The target was a bacterial DUF493 domain-containing protein: MNKENNINKAPNPEEFYKKLHTQLEDHHNFPEDYTFKFIIENNPSLLTDIYKVFDETKNTFSTRESSNGKYISCTIVAFVLDAEHVIRLYKETAKIDGVIML

The starting binder was a nanobody, numbered sequentially along its chain: QVQLVESGGGLVQAGGSLRLSCAASRRNVLFAVTAWFRQAPGKEREFVAKIETVSGATTYGDSVKGRFTISRDNAEYLVYLQMDSLKPEDTAVYYCAARRFKNDYVEEEFFAYWGQGTQVTVSS

Backbone model:
């Protein structure tokens, strides 16, 4: 069975992000640093696409290659303004084909 | 930042049982998937089991099917691994791991949050 990028999306993505928004408001004191984690295929253009999404933020971007070299793990610590900012960054990253959200 | 904490490890005789628990350091954190991994000395970390928070759907590694049961107590935000019919080859450090988004991957790089591990030793 192929695992596709759309598996990262809940069967109802709107409902998932609504729940996430509530959790973010309940558990965070924005503005603050928030850690995003993604997996991508080992393709430099995907890294560039993610950089562009986060370029609006003050952030630290780090990567680690998987042991077989097939994937790259991305960790981005970005200063975000509120829960909606976090959600927007997730939604923009989800538009990039080949990004798996963690 | 959220951390996971395992408990329940220890020494047990072959054929015995043990239950591991996993909790997040902060309550009410939304994870879509929680999993157990294990690592025996000198070996790569291997997938043991995972559970989806909403559906309750479970997946098991081949070596533990029929002997281990993963479950979740949503009211307490706890995830358990019930380990029955334990064998010496089950000896390992057991790790709880989680991610916020749903997918079917079982490889360790697809989990974003990790515990420090709890030792399980099965004597013959």
């Amino acid at each position: 069975m192929n695992k596709e990028n759309n598996i990262n999306k809940a069967p109802n993505p709107e409902e998932f992000y609504k729940k996430l928004h509530t959790q973010l408001e309940d558990h965070h004191n924005f503005p603050e640093d928030y850690t995003f984690k993604f997996i991508i295929e080992n393709n430099p253009s995907l890294l560039t696409d993610i950089y562009k999404v986060f370029d609006e933020t003050k952030n630290t971007f780090s990567t680690r290659e998987s042991s077989n070299g097939k994937y790259i793990s991305c960790t981005i610590v970005a200063f975000v303004l509120d829960a909606e900012h976090v959600i927007r960054l997730y939604k923009e990253t989800a538009k990039i084909d080949g990004v798996i959200m963690l | 930042q959220v951390q996971l904490v395992e408990s329940g490890g220890g020494l047990v005789q072959a054929g015995g049982s043990l239950r591991l628990s996993c909790a997040a350091s902060r309550r009410n954190v939304l994870f879509a998937v929680t999993a157990w991994f294990r690592q025996a000395p000198g070996k790569e970390r291997e997938f043991v089991a995972k559970i989806e928070t909403v559906s309750g759907a479970t997946t098991y590694g081949d070596s533990v099917k029929g002997r281990f049961t993963i479950s979740r107590d949503n009211a307490e935000y706890l995830v358990y691994l019930q380990m029955d019919s334990l064998k010496p080859e089950d000896t390992a450090v057991y790790y709880c791991a989680a991610r916020r988004f749903k997918n079917d991957y079982v490889e360790e790089e697809f989990f974003a949050y990790w515990g420090q591990g709890t030792q399980v030793t099965v004597s013959s």

Every structure and binding effect described here was computed, not measured.

The first candidate carried E109D in CDR3, where the glutamate had grazed target I39, S66 and L102. When this mutation went into the binder, predicted affinity fell. The variant had no reliable pose, and such light contacts did little to explain why a shorter acid mattered. The starting sequence remained the current lead.

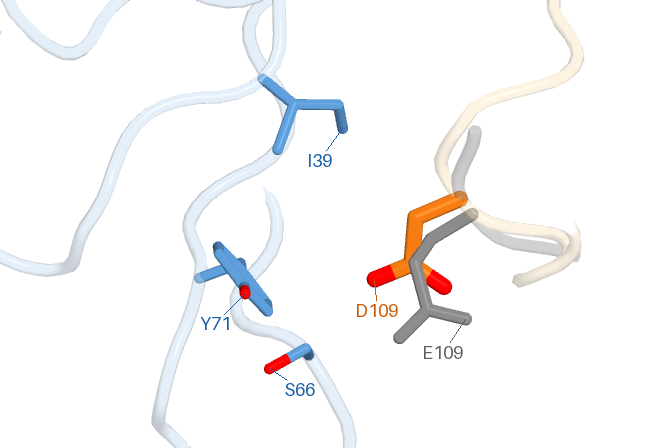
E109D is overlaid on the earlier pose near target I39, S66 and Y71, with the old side chain gray, the new one orange and target residues blue. In every panel, a dashed line is a polar contact in that particular model; the text goes by what most predictions agree on, which may be fewer bonds.

K102V replaced a CDR3 lysine that had brushed K9 and P11 near the target's N-terminus. The short version: likely worse predicted binding. The candidate could not be placed confidently and was dropped. Valine branches close to the backbone and may have constrained the loop, but the contacts offered no explanation.

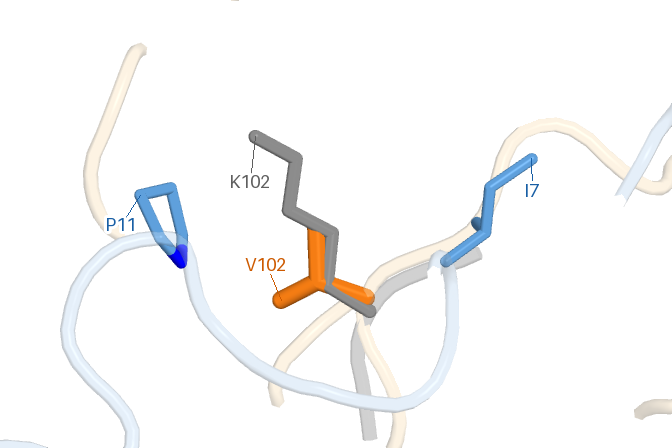
K102V is overlaid on the earlier pose beside target I7 and P11.

R100P and F101I came together in CDR3. Binder R100 had lightly touched target F16, L20, Q23, Y34, Y90 and L102, while binder F101 had packed against target F16, Y90, M101 and L102. For this pair, computed binding was lower. No dependable pose emerged, and neither mutation was kept. Proline may have distorted the loop, or isoleucine may have underfilled the ring's hydrophobic site; the two effects could not be separated.

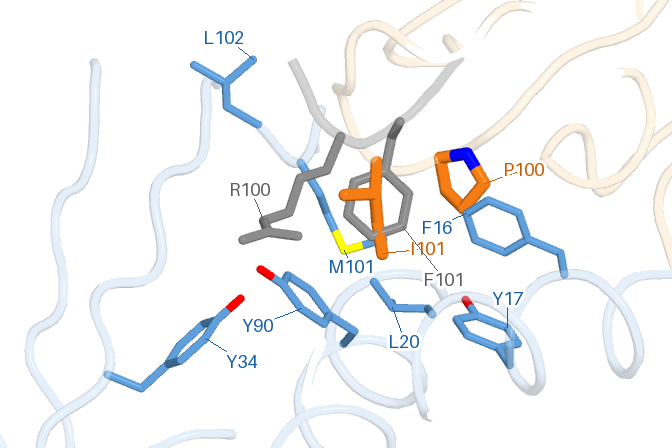
R100P and F101I are shown with target F16, Y17, L20, Y34, Y90, M101 and L102.

The next candidate combined L30I in CDR1 with V106T in CDR3. Binder L30 had rested on target K19 and made a backbone hydrogen bond to target Q23, whereas V106 had no lasting contact. Applied to the current lead, the pair was predicted to disfavor binding. Its pose was uncertain, and it was set aside. Isoleucine may have fitted the target helix poorly, though it was not tested alone.

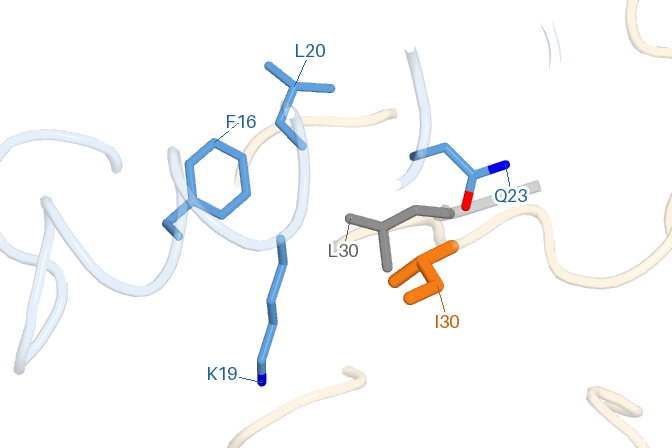
L30I is shown against target F16, K19, L20 and Q23.

L30F changed the same leucine, with its contacts to target K19 and Q23, on its own. With it in the binder, predicted affinity rose sharply. The phenylalanine packed against target F16, and neighboring binder V29 gained packing on target H27. The larger, flat ring probably reached an aromatic partner that leucine had missed, helping to seat CDR1 along the helix. This candidate became the current lead.

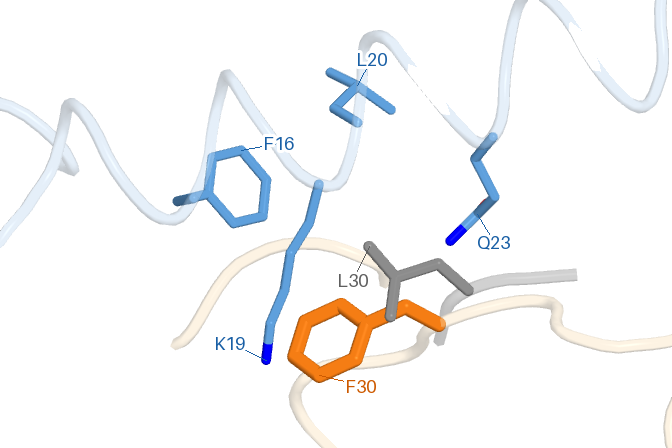
L30F is shown against target F16, K19, L20 and Q23.

F30M then exchanged the ring that lay on target F16 for a flexible, sulfur-containing chain. In short, modelled binding was much worse. No convincing pose remained, which suggested that hydrophobicity alone was insufficient and that the ring's shape and rigidity mattered. F30 stayed.

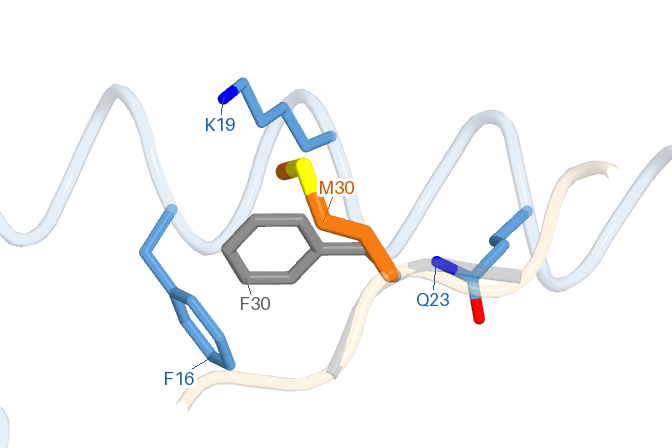
F30M is overlaid on the earlier pose near target F16, K19 and Q23.

N28R in CDR1 was paired with V54S in CDR2. Binder N28 had only skimmed target Q23 and H27, and V54 had made no consistent contact. For these mutations, predicted binding was higher. R28 skimmed the same residues and S54 stayed off the target, so the contacts did not explain the gain, and neither mutation could be credited alone. Both entered the current lead.

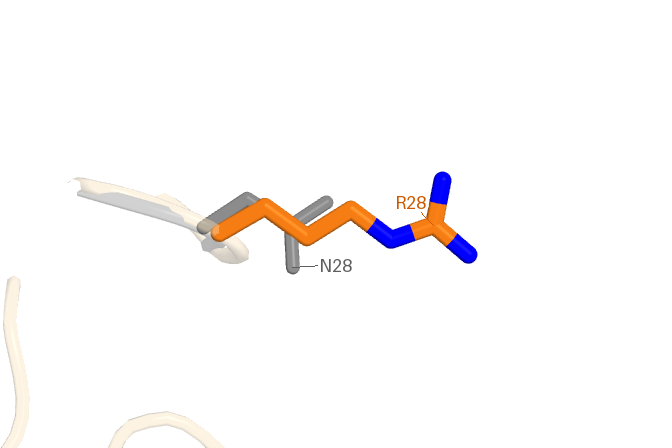
N28R is shown with no target residue close enough to draw.

Y105F and E109D were combined in CDR3. The tyrosine had packed on target K3 and I100, and the glutamate had grazed target I39, S66 and L102. On the current lead, the pair was roughly binding-neutral in the predictions. F105 kept I100 but lost K3, while D109 formed a salt bridge with target R64 and packed on S66. A gain may have offset a loss, or both may have been minor. The earlier setback with E109D thus appeared to depend on the surrounding sequence. Neither mutation was retained.

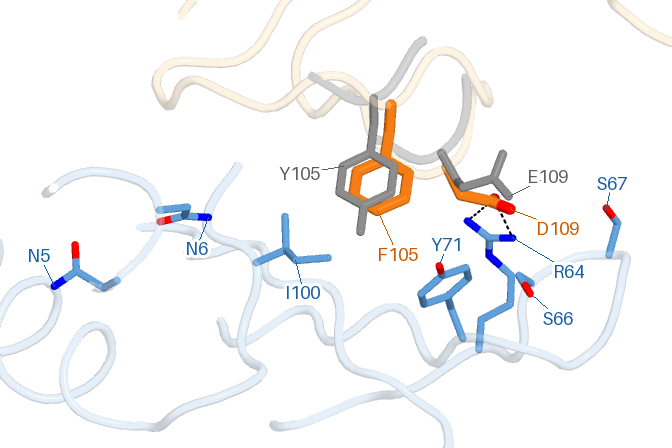
Y105F and E109D are shown with target N5, N6, R64, S66, S67, Y71 and I100.

F30L and F110L put leucine in place of a ring in both CDR1 and CDR3. Binder F30 had packed on target F16 and made a backbone hydrogen bond to Q23; binder F110 had lain against target I39, Y71, I100 and L102. When both went in, predicted affinity fell steeply. L30 kept the hydrogen bond but traded F16 for K19. L110 retained the same partners, and binder E107 gained packing and a hydrogen bond with target Y71. Given the earlier results at position 30, losing that ring was a likely contributor, although F110L may have shared the cost. The current lead stood.

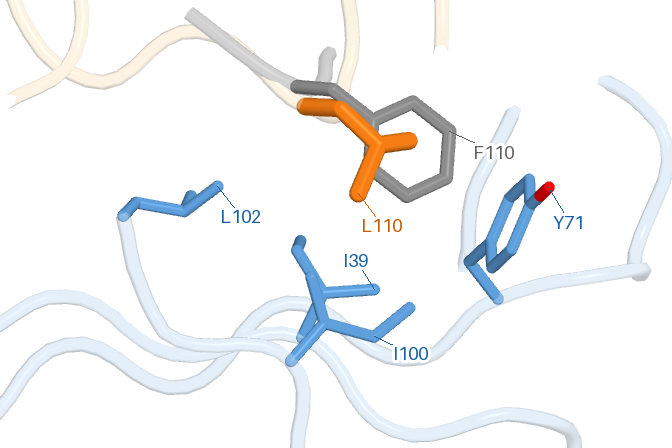
F110L is shown among target I39, Y71, I100 and L102.

V106T was tried alone, at a CDR3 position with no persistent target contact. The short version: likely no change in computed binding. The similarly sized threonine also stayed clear of the target, and it was not kept. This pointed toward L30I as the trouble in the earlier pair, though the background had since changed.

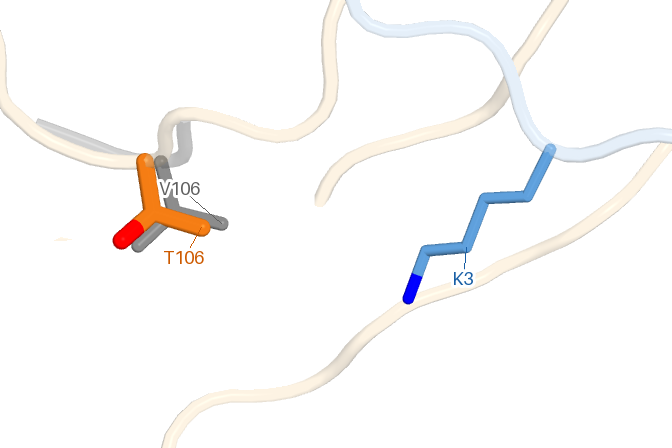
V106T is shown near target K3.

F111L altered a CDR3 phenylalanine that had only brushed target L102. For this mutation, modelled binding was lower. Leucine made no regular contact, but so small a loss hardly accounted for the result. The ring may have supported the loop's own shape, and it stayed in the current lead.

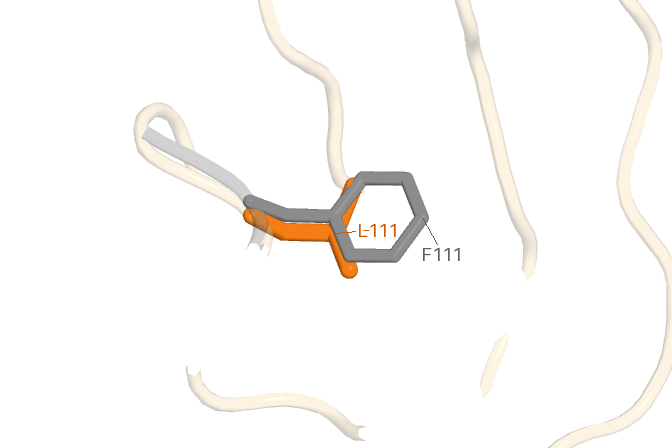
F111L is shown with no target residue close enough to draw.

Y105L replaced the tyrosine that had packed on target K3 and I100. Applied to the current lead, it was predicted to disfavor binding. Leucine held I100 and lost K3, just as phenylalanine had. The broad aromatic face may therefore have mattered more than the K3 contact, although phenylalanine had been tested only alongside E109D. Y105 was kept.

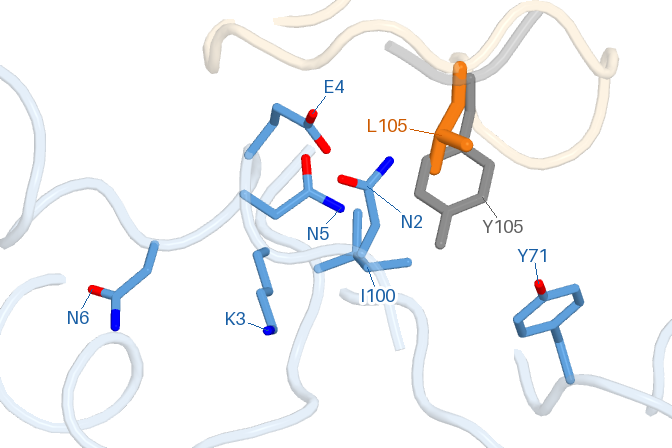
Y105L is shown with target N2 through N6, Y71 and I100.

R100L changed a CDR3 arginine that, in the current lead, packed on target L20 and hydrogen-bonded to target Q23. With leucine in its place, predicted affinity rose. The new side chain only lightly touched target F16, Q23, Y34, Y90 and L102, so stronger contacts were not the explanation. This largely nonpolar patch may have suited an uncharged side chain that, unlike proline, left the backbone free. The candidate became the current lead.

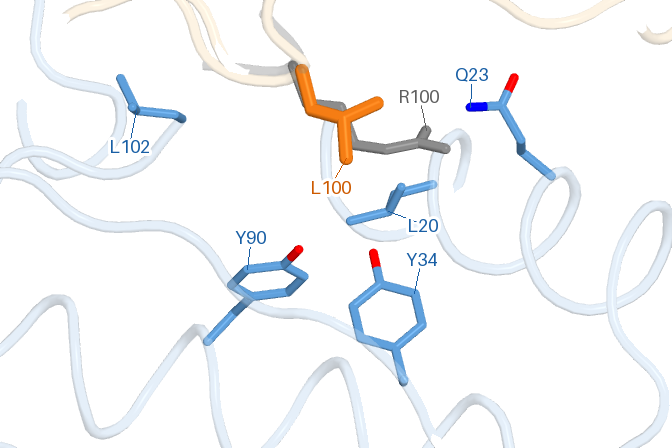
R100L is shown with target L20, Q23, Y34, Y90 and L102.

K102A shortened the CDR3 lysine, which now grazed target I7. In brief, predicted binding was about the same. Alanine brushed target N6 instead. The lysine's charge therefore seemed dispensable, and the earlier loss with valine may have reflected its branching or the weaker starting design. K102 remained.

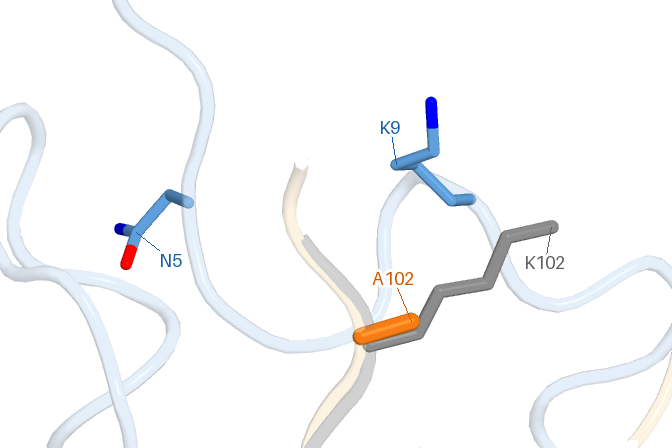
K102A is shown near target N5 and K9.

V106T was tested again on the updated current lead, where the valine still had no stable contact. For this candidate, computed binding was steady. T106 stayed off the target, while binder D104 packed on target M1, and binder Y105 packed on target K3 and hydrogen-bonded to its backbone. These additions brought no clear benefit, perhaps because the target's N-terminus was mobile. The mutation was not adopted.

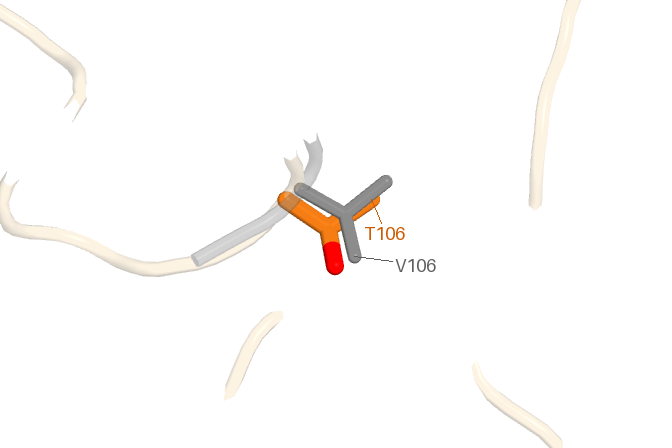
V106T is shown with no target residue close enough to draw.

A32G removed the methyl group from a CDR1 alanine that had no sustained target contact. On the current lead, it was predicted to be binding-neutral. Glycine made no lasting contact either, and any added flexibility appeared to be tolerated. A32 stayed.

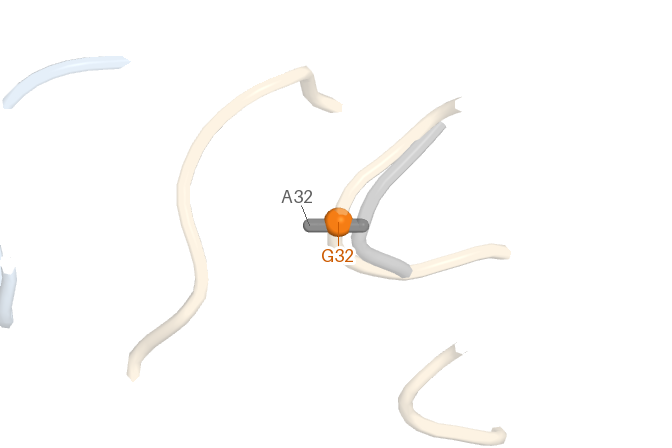
A32G is shown with no target residue close enough to draw.

The best design carried N28R, L30F, V54S and R100L, and was predicted to bind far better than the start, with a confidently modelled interface: QVQLVESGGGLVQAGGSLRLSCAASRRRVFFAVTAWFRQAPGKEREFVAKIETSSGATTYGDSVKGRFTISRDNAEYLVYLQMDSLKPEDTAVYYCAARLFKNDYVEEEFFAYWGQGTQVTVSS

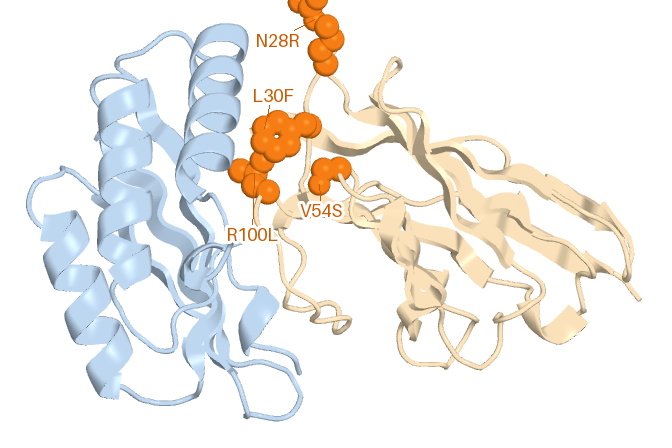
The final complex is shown with the target pale blue, the binder pale orange and the side chains that differ from the start as orange spheres.

The predictions favored a largely hydrophobic interface built around the binder's aromatic rings. In CDR1, the clearest preference was for F30, which lay against target F16, K19, L20 and Q23, while binder R26, R27 and V29 engaged target H27. In CDR3, F101 packed among target I7, F16, Y17, Y90, M101 and L102, F110 covered target I39, Y71, I100 and L102, and Y105 rested on target I100. Binder R99 and A112 also packed on target L102, with A112 making a backbone hydrogen bond to target K37.

Beyond these contacts, the predictions favored leucine over arginine at binder position 100, keeping F111, and R28 with S54 as a pair. They argued against aliphatic replacements at positions 30, 105 and 111, and probably at 101 and 110, which were changed only in combinations, as was the proline at 100. Valine at 102 also fared poorly on the starting design. Alanine at 102, threonine at 106, glycine at 32 and extra contacts with the target's N-terminus offered no predicted gain.